Designing an antibody Fv against a nuclear transport factor 2 family protein

A binder for this nuclear transport factor 2 family protein from Phenylobacterium sp. faces a chemically mixed site. Nonpolar side chains on helices lie among long, charged arginines and lysines, and loops offer backbone groups for hydrogen bonding. Every structure and change in binding described here is computed, not measured.

The target sequence is: MPSQDDTRLTLERYAAAWLKGDLPTLSALYADDIVFTYLGQHGLAGRHEGKPRALAALAEFTRRTGRRLKAVTDVMAGPNLGALVVREAMGPDAVEVTRVLVYTVRGGLMRTCTIYDEDPALIDRLVGDKPL

The starting Fv is: VH: QVQLQQSDAELVKPGASVKISCKASGYTFTNDFAHWAKQKPEQGLEWIGYILLYDGSTKYNEKFKGKATLTADKSSSTAYMQLNSLTSEDSAVYFCKRDLIDHWGQGTTLTVSS VL: DIQMTQSPASLSVSVGETVTITCRASENIGFGLAWYQQKQGKSPQLLVYAIGILADGVPSRFSGSGSGTQYSLKINSLQSEDFGSYYCQHDYAFQWTFGGGTRLEIK

Here is the predicted structure of the unmutated complex.
């Protein structure tokens, strides 16, 4: 059973690791069967099932968008879901946008992640239409 | 399959200009960065800059500002690099890499000889 | 601008040995670290991207690791086809910086 405390602590660990670029810790916090979902109309949109595919999708998204984390502005934990609210710079012009990453957490591991973007059109343009 | 082809080797005199091309074929990307790098014999790689074919925007390594000019023809998916006021220091192999293509161009050898 | 310091500059080793090549960034570069192999007279070829993800077709004897400012490429059980030059490359906001390279020679 997930709890608000378990979810909050897991997300706080993830945010801290993300802020300092600690890829081993970020990867270790994903469940082996994680489902990672990008919304939008781009080549990486949709469900990416399993940890290897999720990590590849994250890496490709980062490469195509040039995204750089600027801040984690909030960590939220509810009875069923958790969320990170972040600010990231995107693209060659470093346009700052807010993103909301919504998670389910079980046993200290992230089981699902869905990404909500403030500016989906910018993301679609940066990612382009090439599939993973 | 996406193919990436650079123009042929050039032998030129000091003071001249040259324009090197890098064409991608196989399909068109909406977010297509073309990067250029220089490598002198037995030396490392140096990044020159990029052009984004989508809107023509460029970024240059400061060392190459004034030396290199990047342009593109989006309709033919071709990126160009013009090198001006050539000296023997410009003799090198120049590589093109398109950000969404896994392999690099084959390289274009430029020899500047008096 | 970010500086990438790659070491060693050259290394003379035998087939079967394990090799580690390092890159140090002047500041935290995030996840945009790649490794390339280049054979003499050829174009660079991608080995590793995003610090530790192997490119398609790259043998599992290659591995990448690191975070923050310190990164490594490891080659286990070196094979004869592994000799050549290796470069780390940072890609941050579409601006590239290459390490100075490591020439790996057969002893």
């Amino acid at each position: 059973m997930p709890s608000q405390d378990d979810t909050r602590l897991t997300l706080e660990r993830y945010a801290a690791a993300w802020l300092k670029g600690d890829l081993p810790t970020l990867s270790a916090l994903y469940a082996d069967d994680i489902v990672f979902t990008y919304l939008g109309q781009h080549g990486l949109a949709g469900r990416h099932e399993g940890k290897p595919r999720a990590l590849a999708a994250l890496a490709e998204f980062t490469r195509r968008t040039g995204r750089r984390l600027k801040a984690v502005t909030d960590v939220m934990a509810g009875p069923n879901l958790g969320a990170l609210v972040v600010r990231e710079a995107m693209g060659p012009d470093a346009v700052e946008v807010t993103r909301v990453l919504v998670y389910t957490v079980r046993g200290g591991l992230m089981r699902t992640c869905t990404i909500y973007d403030e500016d989906p059109a910018l993301i679609d343009r940066l990612v382009g239409d090439k599939p993973l | 399959q996406v193919q990436l082809q650079q123009s042929d080797a050039e032998l030129v005199k000091p003071g001249a200009s040259v324009k090197i091309s890098c064409k991608a074929s196989g399909y068109t990307f909406t977010n297509d960065f073309a990067h250029w790098a220089k490598q002198k014999p037995e030396q490392g790689l140096e990044w020159i800059g990029y052009i984004l074919l989508y809107d023509g925007s460029t970024k240059y390594n400061e060392k190459f500002k004034g030396k290199a000019t990047l342009t593109a023809d989006k309709s033919s998916s071709t990126a160009y690099m013009q090198l001006n006021s050539l000296t023997s220091e410009d003799s090198a192999v120049y590589f093109c890499k398109r950000d969404l293509i896994d392999h690099w161009g084959q390289g274009t050898t430029l020899t500047v000889s008096s | 601008d970010i500086q990438m310091t790659q070491s060693p500059a050259s290394l003379s080793v035998s087939v079967g040995e394990t090799v580690t090549i390092t890159c140090r960034a002047s500041e935290n570069i995030g996840f945009g670290l790649a490794w390339y192999q280049q054979k003499q007279g050829k174009s660079p070829q991608l080995l590793v991207y995003a610090i530790g993800i192997l490119a398609d077709g790259v043998p599992s004897r290659f591995s990448g690791s690191g975070s923050g400012t310190q990164y490594s490429l490891k080659i286990n059980s070196l094979q004869s086809e592994d000799f050549g030059s290796y470069y780390c490359q940072h890609d941050y906001a579409f601006q590239w910086t290459f390490g100075g390279g490591t020439r790996l020679e057969i002893k």

Its heavy (HC) and light (LC) chains are each numbered sequentially. Each variant makes one substitution in the template, the best design so far.

The first variant, HC Y54W, replaces a CDR-H2 tyrosine that rests against target R125. The model puts binding far below the template's. No reliable bound structure emerges, so the cause is uncertain, but the larger indole may not fit here.

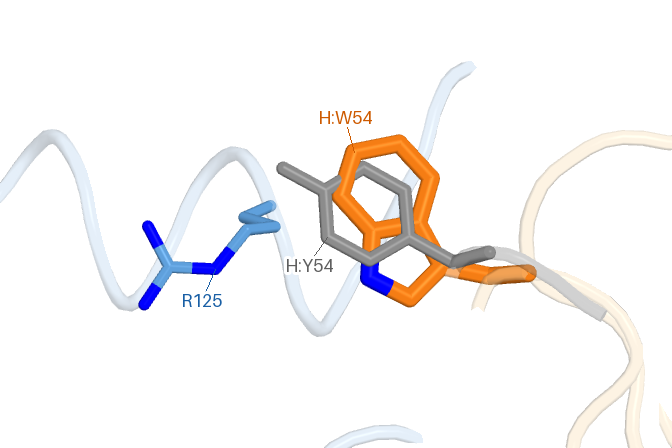
HC Y54W near target R125, with the old side chain gray, the new one orange and target residues blue. The close-ups each come from a single predicted structure, whose polar contacts are dashed; only those that persist from model to model count as bonds in the text.

LC F94N alters a CDR-L3 phenylalanine that lies across target R64, T65, G66, G91 and P92. It appears highly detrimental to predicted binding. The variant cannot be placed with confidence, and a small amide is probably a poor substitute for so broad a nonpolar surface.

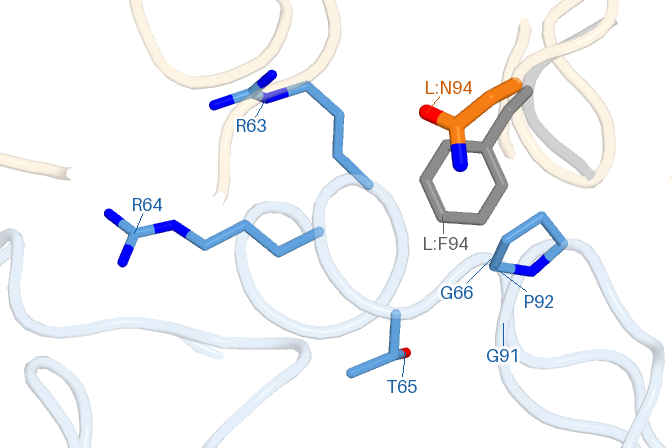
LC F94N laid onto the template's pose, with target R63 to G66, G91 and P92.

HC N31I removes a CDR-H1 amide that hydrogen-bonds to the backbone of target R64 and L126 and lies against L126. Predicted affinity stands far below the template's. The binding geometry is unresolved, but an isoleucine side chain cannot make those bonds, which plausibly explains the loss.

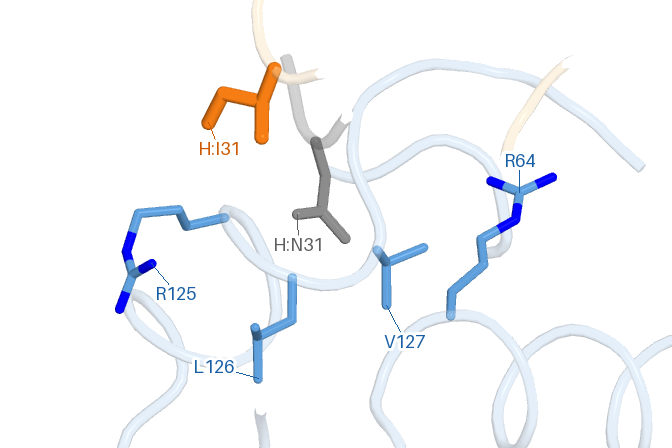
HC N31I laid onto the template's pose, with target R64 and R125 to V127.

HC F33Y adds a hydroxyl to a CDR-H1 ring that contacts target P92. With it, the binder is expected to outbind the template, and it is carried forward. The tyrosine only grazes P92, but HC K59 now hydrogen-bonds to that proline's backbone, LC F31 reaches target W18, and LC I53 meets target A59. HC N31 loses its packing against target L126, and LC F94 loses target G66. The benefit may come from this wider resettling.

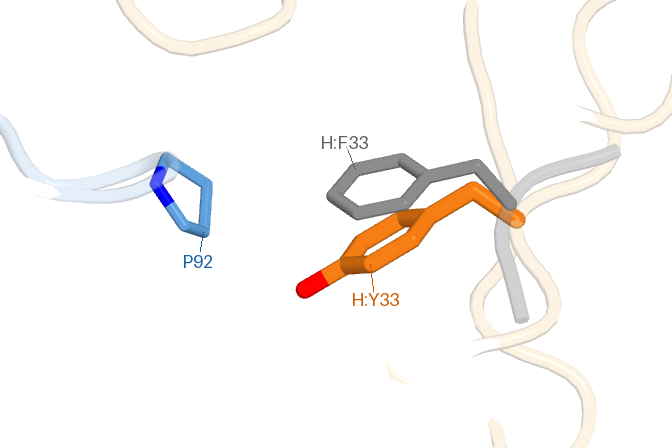
HC F33Y beside target P92.

HC D102Y changes a CDR-H3 aspartate with no persistent target contact. In the model, binding gets neither stronger nor weaker, so the template stays. The ring merely brushes target E60 and R63, apparently too lightly to help.

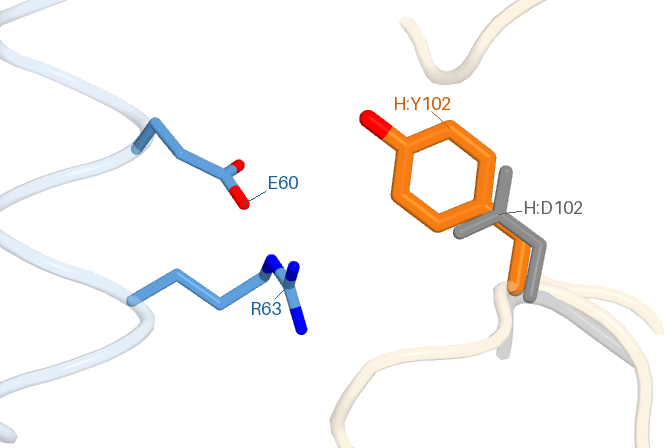
HC D102Y near target E60 and R63.

LC I53F enlarges the CDR-L2 residue that touches target A59. Computed binding rises, and this variant becomes the template. Phenylalanine keeps A59 and adds target L23 and L55, probably shielding more of this nonpolar helical patch from water.

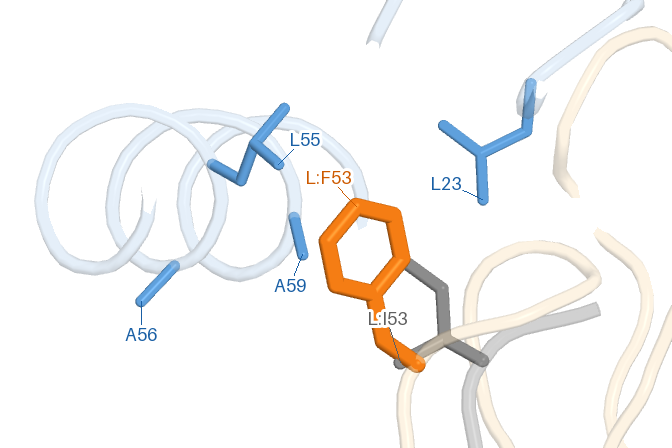
LC I53F with target L23, L55, A56 and A59.

LC F53W enlarges that ring, which spans target L23, L55 and A59. The substitution appears inconsequential for predicted binding and is not kept. Tryptophan gains target A56 but gives up L23, so its extra area seems to shift the contact without improving it.

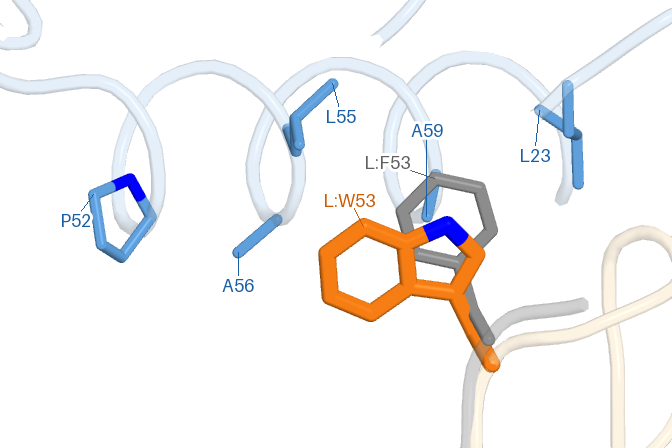
LC F53W with target L23, P52, L55, A56 and A59.

LC Y49R replaces a framework tyrosine lying against target A59 and R63. Modelled affinity stands far below the template's. The arginine loses both contacts and only skims target E60. Although HC D99 gains a salt bridge to R63, this apparently cannot offset losing the ring and placing a positive charge near a target arginine.

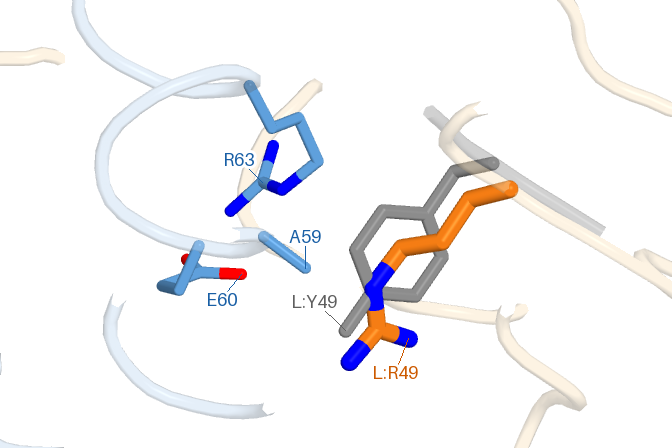
LC Y49R with target A59, E60 and R63.

LC I29Y changes a CDR-L1 isoleucine in marginal contact with target R68. The resulting binder is predicted to underperform the template. Tyrosine touches R68 just as lightly, so the contacts do not explain the decline.

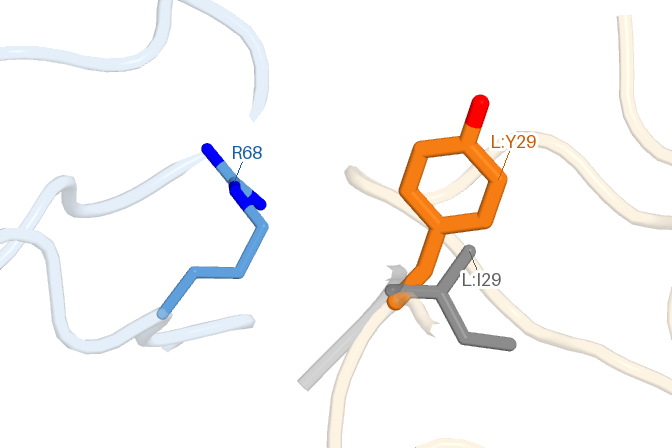
LC I29Y near target R68.

LC Y49G removes the side chain that meets target A59 and R63. The likely effect is weaker binding, though the computed loss is smaller than with arginine. Glycine makes no lasting target contact. Together, the two variants suggest that the tyrosine's packing matters and that a positive charge here adds a further penalty.

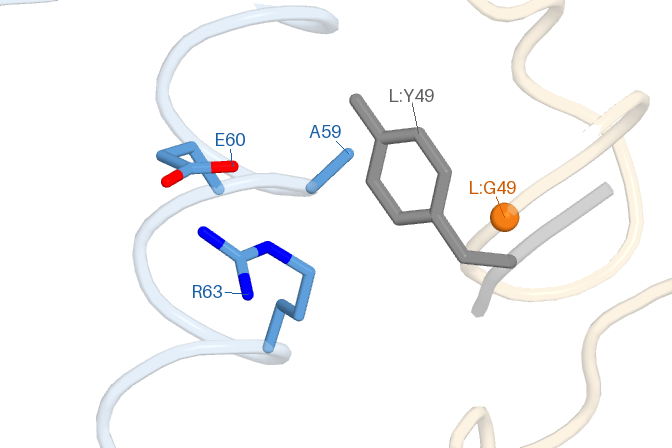
LC Y49G with target A59, E60 and R63.

LC F53N puts an amide in place of the ring covering target L23, L55 and A59. Predicted binding falls sharply against the template. Asparagine loses L23 and scarcely reaches the other two, while LC A93 loses contact with target P92. Set beside isoleucine, phenylalanine and tryptophan, it suggests that this position needs a large nonpolar surface.

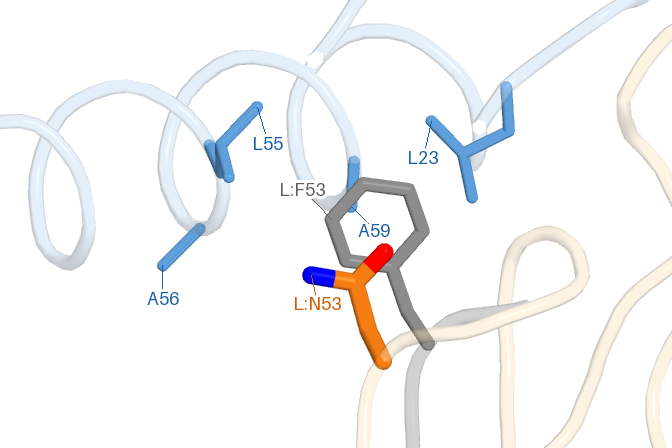
LC F53N with target L23, L55, A56 and A59.

LC G30Q gives a side chain to a CDR-L1 glycine that grazes target R68. It appears beneficial to predicted binding and joins the template. Glutamine hydrogen-bonds to the backbone of target L19 and L69 and rests against L69. Its length and amide probably let it bridge a helix and a strand that glycine cannot reach.

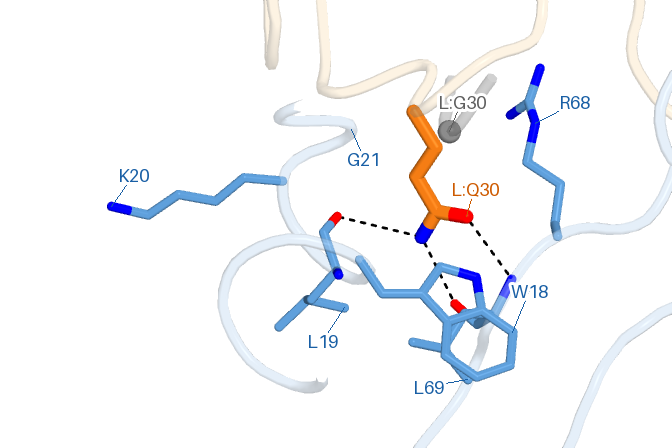
LC G30Q with target W18 to G21, R68 and L69.

HC L100F changes a CDR-H3 leucine that lies against target K130 and hydrogen-bonds to it through its own backbone. Computed affinity stands level with that of the template, which is retained. Phenylalanine preserves both interactions and adds contact with target R64, perhaps too exposed to contribute much.

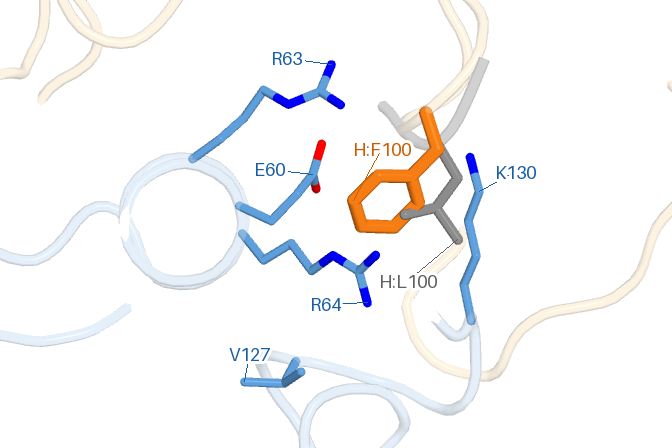
HC L100F with target E60, R63, R64, V127 and K130.

HC L100Y puts tyrosine in place of the same leucine beside target K130. This binder is expected to track the template closely and is not adopted. It lies against K130 and hydrogen-bonds to the backbone of target D129 and K130. Elsewhere, LC F53 gains target A56 and LC H90 bonds to target R68. All three residues tried here engage K130, which may be what matters; added contacts do not guarantee a gain.

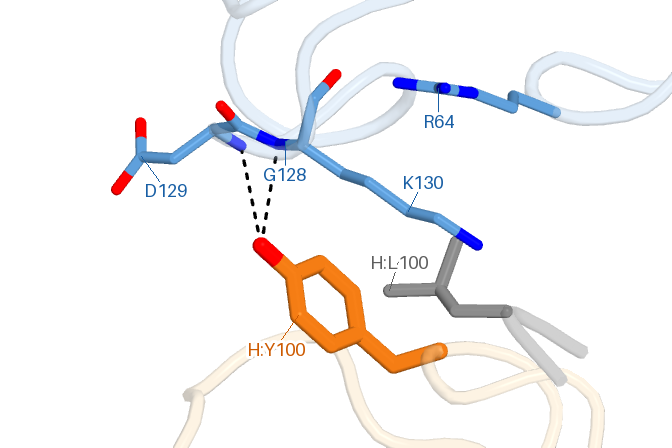
HC L100Y with target R64 and G128 to K130.

LC A50Y enlarges a CDR-L2 alanine that just reaches target L23 and A59. The predicted effect is that binding stays about the same, leaving the template unchanged. Tyrosine settles against L23, A59 and target T62. Neighboring LC rings already cover the first two, which may limit its value.

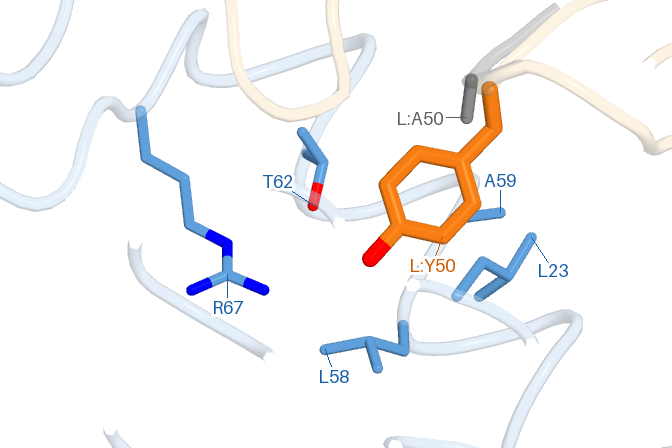
LC A50Y with target L23, L58, A59, T62 and R67.

The best design combines HC F33Y, LC I53F and LC G30Q. It has a confidently modelled interface and is predicted to bind far better than the starting Fv.

Its sequence is: VH: QVQLQQSDAELVKPGASVKISCKASGYTFTNDYAHWAKQKPEQGLEWIGYILLYDGSTKYNEKFKGKATLTADKSSSTAYMQLNSLTSEDSAVYFCKRDLIDHWGQGTTLTVSS VL: DIQMTQSPASLSVSVGETVTITCRASENIQFGLAWYQQKQGKSPQLLVYAIGFLADGVPSRFSGSGSGTQYSLKINSLQSEDFGSYYCQHDYAFQWTFGGGTRLEIK

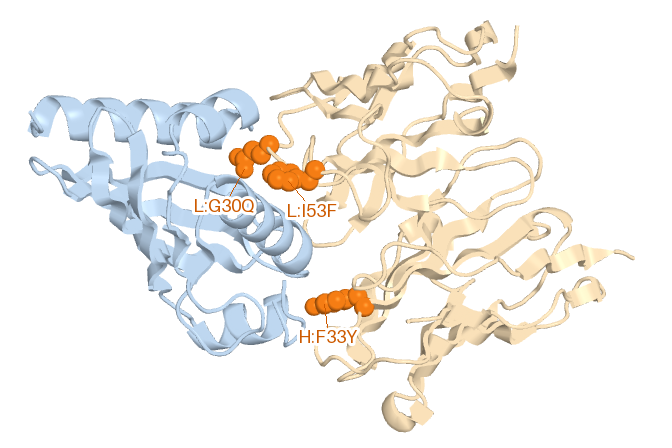
The final complex, with the target pale blue, the binder pale orange and side chains that differ from the start as orange spheres.

The predictions favor aromatic cover for this target's helical face: phenylalanine or tryptophan at LC 53 over target L55 and A59, and tyrosine at LC 49 against target A59 and R63. LC F31 contacts target W18, L23 and L26, although it is not varied here. Around target P92, they favor phenylalanine at LC 94 and tyrosine at HC 33, the latter apparently acting indirectly.

Where the target offers backbone, the predictions favor amides: glutamine at LC 30 for target L19 and L69, and asparagine at HC 31 for the stretch around target L126. They disfavor asparagine at LC 53 or 94, arginine or glycine at LC 49, isoleucine at HC 31, and bulkier replacements at HC 54 or LC 29. The rings tried at HC 100, HC 102 and LC 50 are tolerated but bring no clear predicted gain.